Designing an antibody Fv against a bacterial DUF2283 domain-containing protein

The starting design was an antibody Fv with no reliably predicted position on its target, a bacterial DUF2283 domain-containing protein. All structures and outcomes here were computed, not measured.

Target: MKIQYDVEVDALYIEFRPLESGTAENKDLSEDVIANYGPDGKLAGLEILNASVVLGEKLHKVIVEVTPVQHTVQTA

Starting design: VH: EVQLVESGGGLVKPGGSLRLSCAASGYNISNRFQHWVRQAPGKGLEWIGYIFAHRDKIHYNEKFKTRFTISVDKAKNSAYLQMNSLRAEDTAVYYCTRFSIFQRHFRYWGQGTLVTVSS VL: DIQMTQSPSSLSASVGDRVTITCRASEDVDDYLAWYQQKPGKVPKLLIYDADKLQTGVPSRFSGTGSGTDYTLTISSLQPEDVATYFCQQLYKAPYTFGQGTKLEIK

The two are predicted to dock like this:
Amino acid sequence: MKIQYDVEVDALYIEFRPLESGTAENKDLSEDVIANYGPDGKLAGLEILNASVVLGEKLHKVIVEVTPVQHTVQTA
Amino acid sequence: EVQLVESGGGLVKPGGSLRLSCAASGYNISNRFQHWVRQAPGKGLEWIGYIFAHRDKIHYNEKFKTRFTISVDKAKNSAYLQMNSLRAEDTAVYYCTRFSIFQRHFRYWGQGTLVTVSS
Amino acid sequence: DIQMTQSPSSLSASVGDRVTITCRASEDVDDYLAWYQQKPGKVPKLLIYDADKLQTGVPSRFSGTGSGTDYTLTISSLQPEDVATYFCQQLYKAPYTFGQGTKLEIK
Repeated sequence: MKIQYDVEVDALYIEFRPLESGTAENKDLSEDVIANYGPDGKLAGLEILNASVVLGEKLHKVIVEVTPVQHTVQTA
Repeated sequence: EVQLVESGGGLVKPGGSLRLSCAASGYNISNRFQHWVRQAPGKGLEWIGYIFAHRDKIHYNEKFKTRFTISVDKAKNSAYLQMNSLRAEDTAVYYCTRFSIFQRHFRYWGQGTLVTVSS
Repeated sequence: DIQMTQSPSSLSASVGDRVTITCRASEDVDDYLAWYQQKPGKVPKLLIYDADKLQTGVPSRFSGTGSGTDYTLTISSLQPEDVATYFCQQLYKAPYTFGQGTKLEIK
């Protein structure tokens, strides 16, 4: 997973998997959030505009907490 | 599907003004860097400037900054190039194109609109 | 402004030939470099982005190499449909300048 942040325009990209240029299907999830779907229809990335407001001021740090083994509810 | 359609070109006399339009479909024009590029007949490509309306950022090639203005109408999903004090050397096909913050290259181009500046 | 200089300005080659076109930037552009193909009467078409990445749908005979100030577009085996003018562009910093173009013809 790759995270890119552009300080000049305050935008953040979360890449779950790489896509070749021009193959993404983009959908606005909100005014500030754009989802990128691959040709297989699966989510490949998220563009977050106005990122310091949307995500808060801690854009220089990412914390991954793995929850203990639990029942996982799958949604379609 | 991403599409860009330029319009508003035509014949104008030196010193005149003209407003070009770029209608975008398949994406929100405010969420991309929307660029204008021109090409004089038989010549190369020249970058004019961009607008990133989501953050109100506009950047002009200094060559055009005093005479050209870029804007966006979010409701119409359209960008505009206002050209003032036109000269013969501004005769060109004008293209709109775009890139995203994270993919800096021009994959999508409109068909272009011809501006001819002559007496 | 970063000046982009292409060489040669024009060339003729035979079908099947290996063709190279160079692009020199007046300062380091850190691989923010694209190559475009433009056929007469058509809009530019992106071939290569980020110096060496092939755009989807572009034939694999096209490739890009280089770094810093010196970049090269290569056509490994020239085809008749490759007759066009080719432009490089730096996208490192505004103004995002183009090379002057290289006109490619078949002998």

Binder residues carry H: or L: for the heavy or light chain and are numbered sequentially, not by an antibody scheme. Target residues have no prefix.

Trial 1. H:R32Y + H:K57L + H:S100T changed one residue in each heavy-chain CDR, none with an assignable contact. The predicted interface was far more stable, and this became the working design. H:Y32 lay against N26, D28 and I34 and hydrogen-bonded to D28, H:T100 hydrogen-bonded to E47, and H:L57 grazed E8 and V9. Tyrosine plausibly suited these strands by offering both a flat ring and a hydroxyl, though no swap was tested alone.

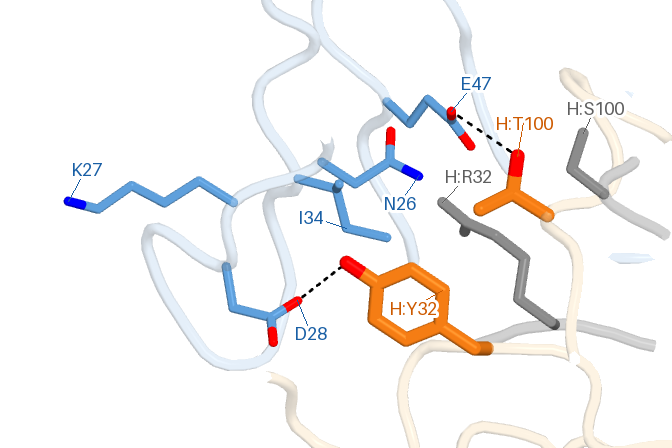
H:R32Y and H:S100T near N26, D28, I34 and E47, with old side chains gray, new ones orange and target residues blue. Each close-up shows one of several predicted models, with close polar atoms joined by dashes; a bond that most other predictions lack is treated as absent in the text.

Trial 2. H:N31R + H:Y32F + H:T100H altered the bonds to D28 and E47 and replaced an asparagine that touched I34, L49 and the S30 backbone. Predicted binding went down sharply, leaving the working design unchanged. The variant had no dependable placement. Losing both hydroxyls, or crowding from the larger arginine and histidine, could have been responsible.

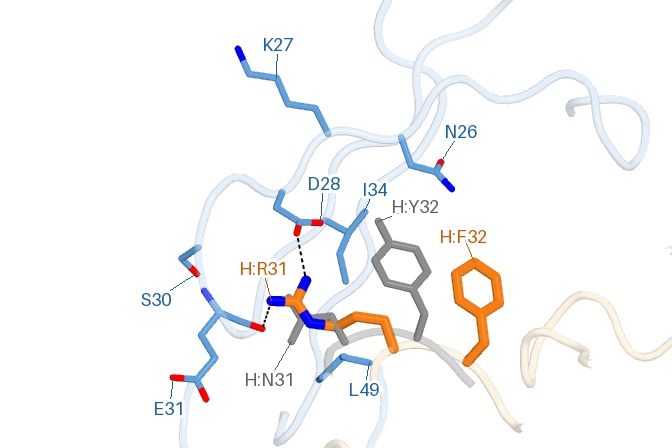
H:N31R and H:Y32F near N26, D28, S30, I34 and L49.

Trial 3. H:F52L + L:Y49W replaced a CDR-H2 ring resting on V9 and L49, and a framework tyrosine against G22 and T23. The model gave weaker binding, and neither swap was kept. L:W49 retained the G22 backbone bond but leaned toward L19 and E20, while H:L52 only brushed V9. Leucine was probably too small to span that hydrophobic patch.

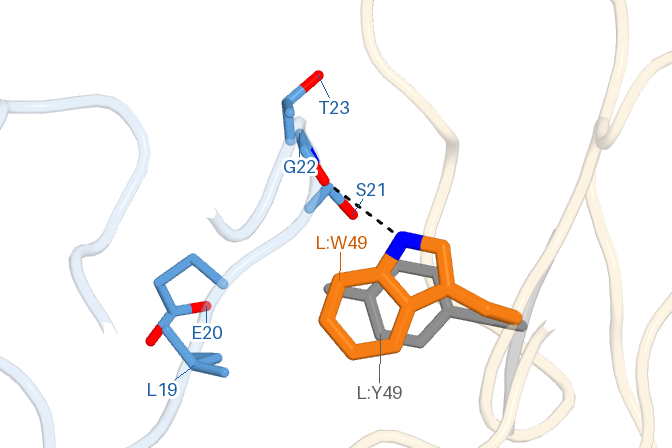
L:Y49W beside the target stretch from L19 to T23.

Trial 4. H:N31V + H:R55K changed the asparagine by S30, I34 and L49, and a CDR-H2 arginine that bonded to the V9 backbone and paired with D10. The predicted interaction was about as strong as before, and the working design stayed. H:V31 met D28, E31 and L49, and H:Y32 gained backbone bonds, but H:K55 kept only the V9 contact. Gains and losses may have cancelled.

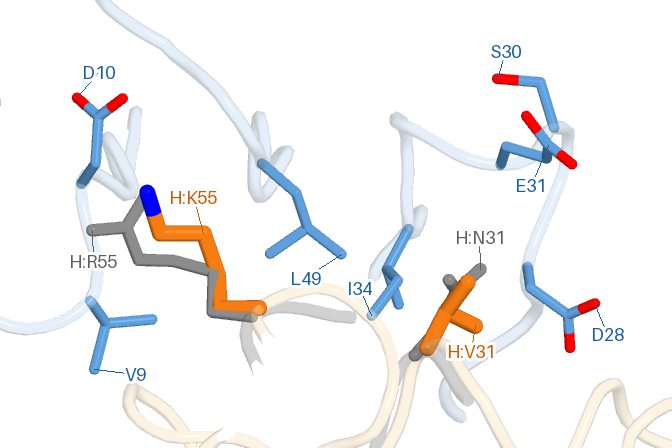
H:N31V and H:R55K with V9, D10, D28, E31 and L49.

Trial 5. H:H54K + H:R107Q replaced a CDR-H2 histidine bonded to D32 and the E31 backbone, and a CDR-H3 arginine bonded to T23 and the A24 backbone. According to the model, binding decreased, so the pair was dropped. H:K54 formed a salt bridge with D32 but gave up a contact with N50, and H:Q107 held T23 but lost A24. These mixed changes did not clearly explain the decline.

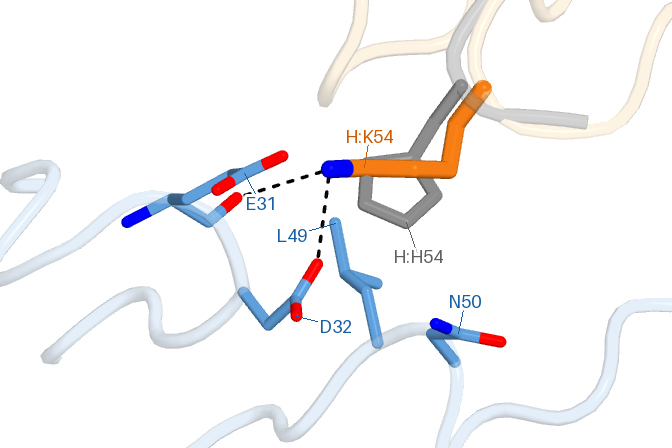
H:H54K near E31, D32, L49 and N50.

Trial 6. H:N31V + H:H54K + H:I101P combined two earlier swaps, beside I34, L49 and D32, with the replacement of a CDR-H3 isoleucine touching V9. This was a predicted improvement, and all three entered the working design. H:V31 contacted D28, E31, I34 and L49, H:K54 paired with D32, and H:P101 stayed on V9. Proline may have stiffened the loop favorably, as neighboring H:T100 now reached N26 and I34, but its share could not be isolated.

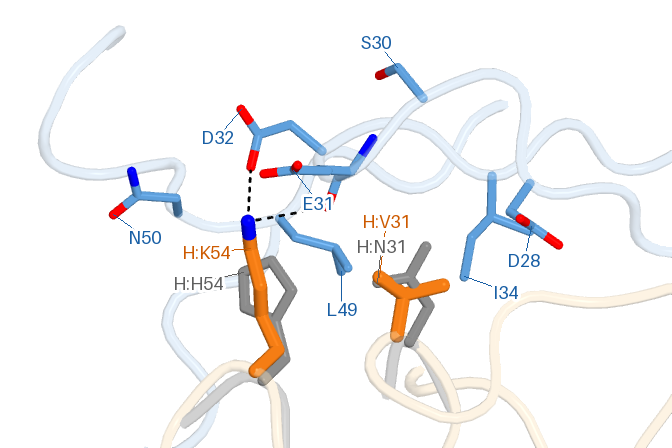
H:N31V and H:H54K near D28, E31, D32, I34 and L49.

Trial 7. H:Y32R + H:R55Y + H:T100Y changed the residues holding D28, V9 and D10, and E47. The predicted interface was far less stable, and the swaps were discarded. No convincing pose emerged. Arginine apparently could not stand in for H:Y32 despite the acidic D28, or tyrosine was too bulky for the threonine's place.

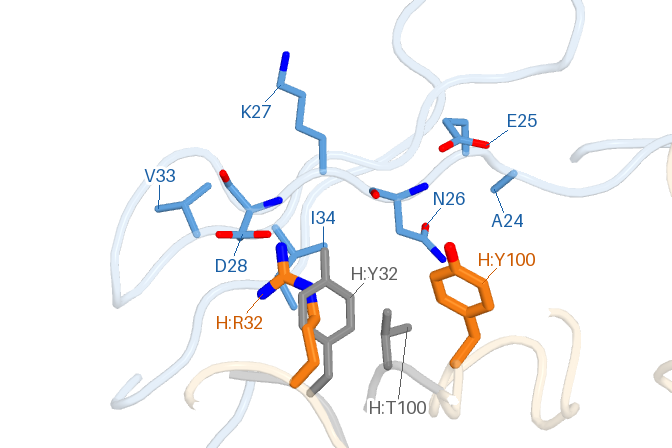
H:Y32R and H:T100Y near N26, D28 and I34, with the variant laid onto the earlier design's pose.

Trial 8. H:Y32A + H:F102I + H:R107Y replaced the tyrosine on D28, an arginine now paired with E25, and a CDR-H3 phenylalanine lying across D6, A11, L12, Y13 and E47. Computed binding fell steeply, and nothing was carried forward. The complex had no settled arrangement, probably because two broadly contacting rings were removed together.

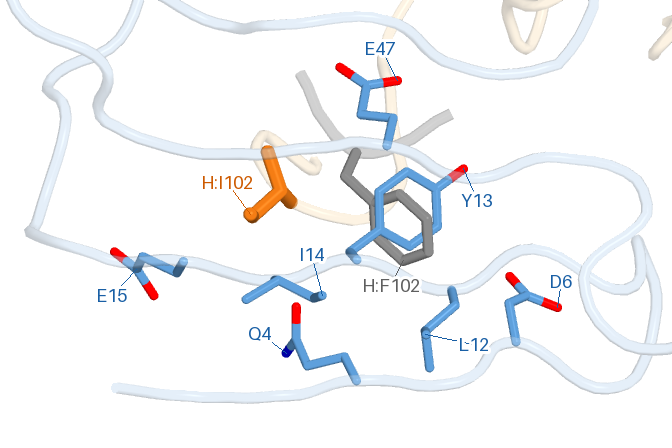
H:F102I near D6, L12, Y13 and E47.

Trial 9. H:F33Y + H:P101I + L:Y49F changed two residues touching V9 and the tyrosine bonded to the G22 backbone. The result was much weaker predicted binding, so the working design stood. The Fv sat differently, with H:I101 against Y13 and E47, H:Y33 just reaching Y13, and L:F49 on S21. Isoleucine had fitted the earlier pose, so the added or deleted hydroxyl seemed a likelier cause of the shift.

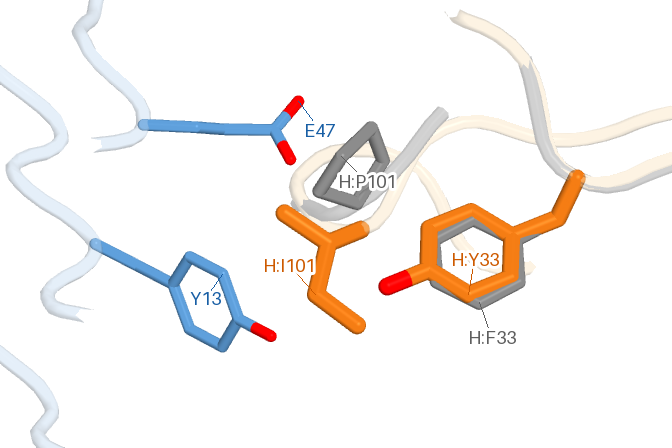
H:P101I and H:F33Y near Y13 and E47, with the old binder laid onto the new pose.

Trial 10. H:R55P + L:Q55R replaced the arginine on V9 and D10, and a CDR-L2 glutamine hydrogen-bonded to T23. Relative to the working design, the modelled interaction was much weaker, and both were rejected. Each new residue made only glancing contact, and salt bridges gained elsewhere, to E31 and D6, did not compensate. The lost hydrogen bonds and looser hold on V9 probably mattered more.

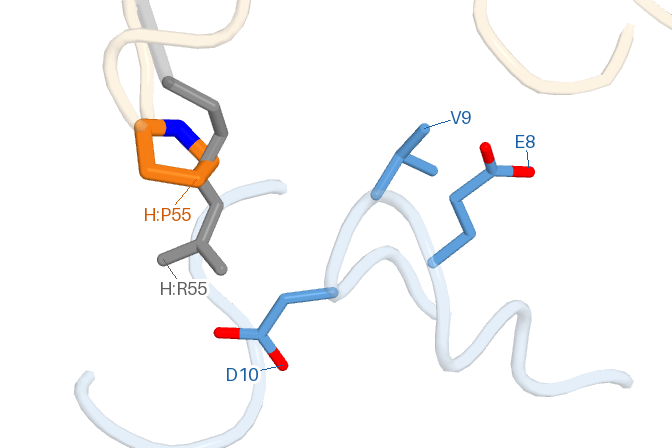
H:R55P beside E8, V9 and D10.

Trial 11. H:N28S + H:F52I + H:F102P changed a CDR-H1 residue whose backbone bonded to D28, plus the rings on V9 and L49 and on the strands around Y13. The model indicated greatly decreased binding, and none was retained. In an altered pose, H:S28 had no lasting contact, H:I52 met I34 and H:P102 met N36. Proline lacks both an aromatic ring and a backbone NH, so it likely could not reproduce the grip of H:F102.

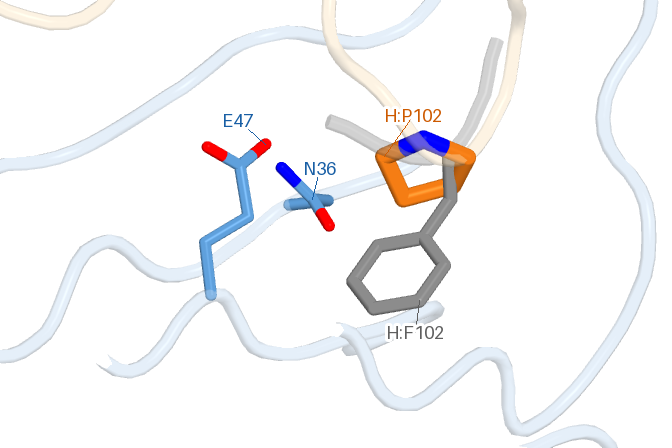
H:F102P near N36 and E47, with the old binder laid onto the new pose.

Trial 12. H:Y32S + H:P101R + H:F102T put polar side chains in place of those on D28, V9 and Y13. This was a large predicted setback and was not adopted. The Fv moved, and H:R101 paired with D10 and bonded to N50, while H:S32 and H:T102 made no consistent contact. A new charge pair seemingly could not replace two aromatic surfaces.

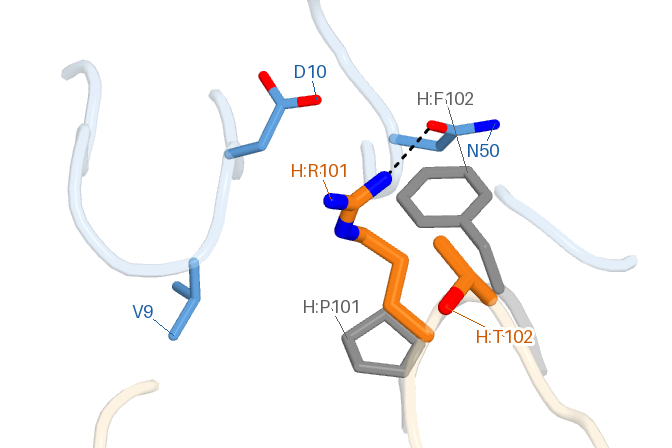
H:P101R and H:F102T near V9, D10 and N50, with the old binder laid onto the new pose.

Trial 13. H:Y32N + H:P101H replaced the tyrosine on D28 and I34 and the proline on V9. The predicted interface was less stable, and the working design remained. The pose changed, with H:H101 bonding to Q4 and touching Y13, and H:N32 just brushing N26. Asparagine can donate hydrogen bonds but presumably lacked tyrosine's reach and surface.

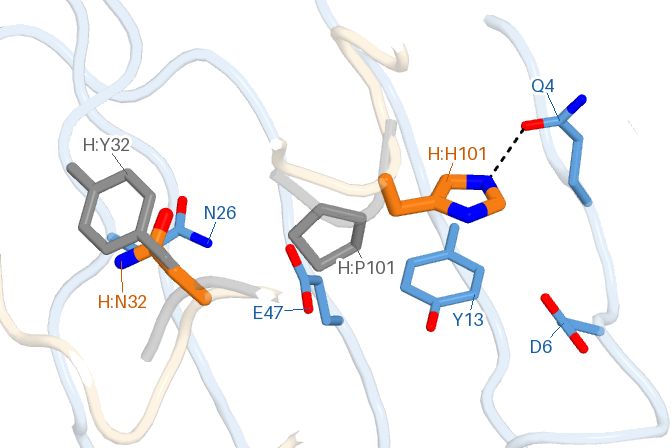
H:P101H and H:Y32N near Q4, Y13 and N26, with the old binder laid onto the new pose.

Trial 14. H:F52V + H:F102Y + L:K53R changed the rings by V9 and Y13, and a CDR-L2 lysine skimming L19 and E20. Predicted binding dropped markedly, and the swaps were set aside. H:Y102 kept the phenylalanine's contacts and added Q4 and a D6 backbone bond, and L:R53 rested on L19. However, H:V52 lost L49 and CDR-H1 loosened from D28 and I34. Shrinking H:F52 was a plausible culprit, as in trial 3.

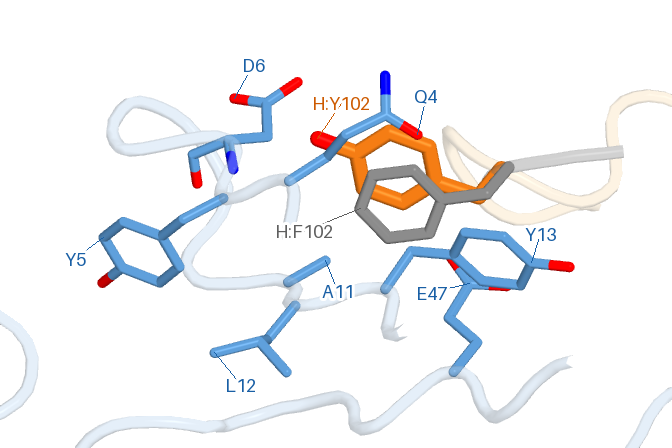
H:F102Y among Q4, D6, A11, L12, Y13 and E47.

Trial 15. H:H105Y + H:R107Q replaced two CDR-H3 residues touching T23, the arginine also holding A24 and E25. The model gave tighter binding, and the pair joined the working design. H:Y105 kept T23 and hydrogen-bonded to N26, which H:R98 and H:Q103 also engaged. H:Q107 lost the salt bridge and made only faint contact, so the longer reach of tyrosine was the likelier source of the gain.

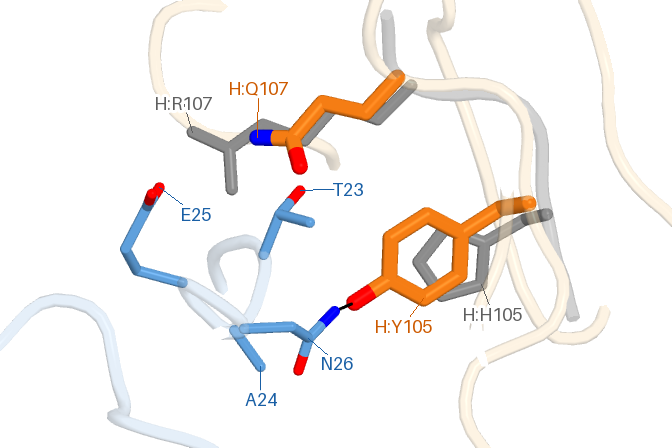
H:R107Q and H:H105Y beside T23, A24, E25 and N26.

Trial 16. H:V31N + H:T100G + H:Y105K changed the residues on D28 and L49, on I34 and E47, and on T23 and N26. The predicted interaction was far weaker than the working design's, and none was kept. H:N31 bonded to the E31 backbone, but H:G100 and H:K105 held nothing steadily, and H:Y32 lost its backbone bonds. Stripping support around N26 probably loosened the neighboring tyrosine too.

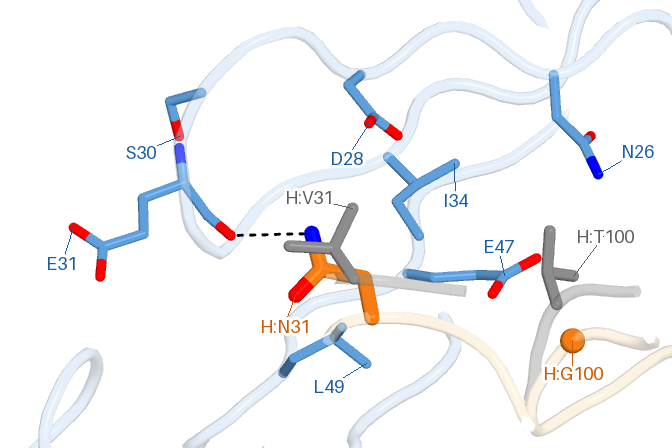
H:V31N and H:T100G near N26, D28, E31, I34, E47 and L49.

The best design overall came from trial 15 and carried H:N31V + H:R32Y + H:H54K + H:K57L + H:S100T + H:I101P + H:H105Y + H:R107Q. Its predicted binding was far better than the start's, although the modelled interface was only moderately certain.

Final design: VH: EVQLVESGGGLVKPGGSLRLSCAASGYNISVYFQHWVRQAPGKGLEWIGYIFAKRDLIHYNEKFKTRFTISVDKAKNSAYLQMNSLRAEDTAVYYCTRFTPFQRYFQYWGQGTLVTVSS VL: DIQMTQSPSSLSASVGDRVTITCRASEDVDDYLAWYQQKPGKVPKLLIYDADKLQTGVPSRFSGTGSGTDYTLTISSLQPEDVATYFCQQLYKAPYTFGQGTKLEIK

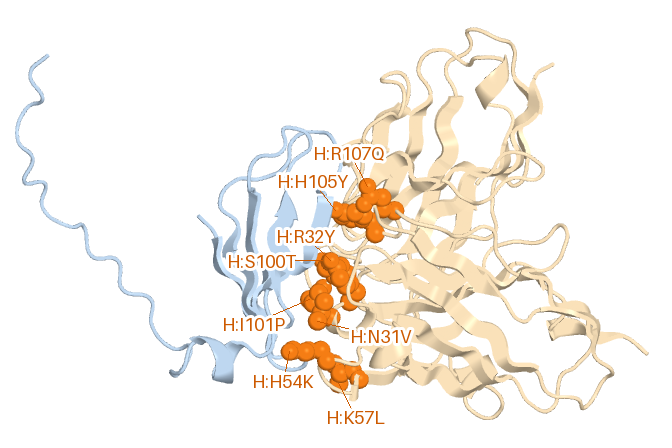
The whole final complex, with the target pale blue, the binder pale orange and side chains that differ from the start as orange spheres.

The predictions favored aromatic residues laid across this target's strands: H:Y32 on D28 and I34, H:F102 on D6, A11, L12, Y13 and E47, and H:F52 bridging L49 and the loop residue V9. Between them, they favored compact side chains, namely H:V31, H:P101 and H:T100 with its hydroxyl on E47. Around the edges, they favored H:K54 against D32, H:R55 at V9 and D10, H:Y105 reaching N26, and L:Y49 and L:Q55 hydrogen-bonding to the G22–T23 loop.

Swaps always came in groups, so these preferences remain inferences. The changes to avoid, by these predictions, were shrinking the three main rings, replacing H:T100 with a bulky residue or glycine, and trading close-fitting contacts for positive charge simply because the target is acidic.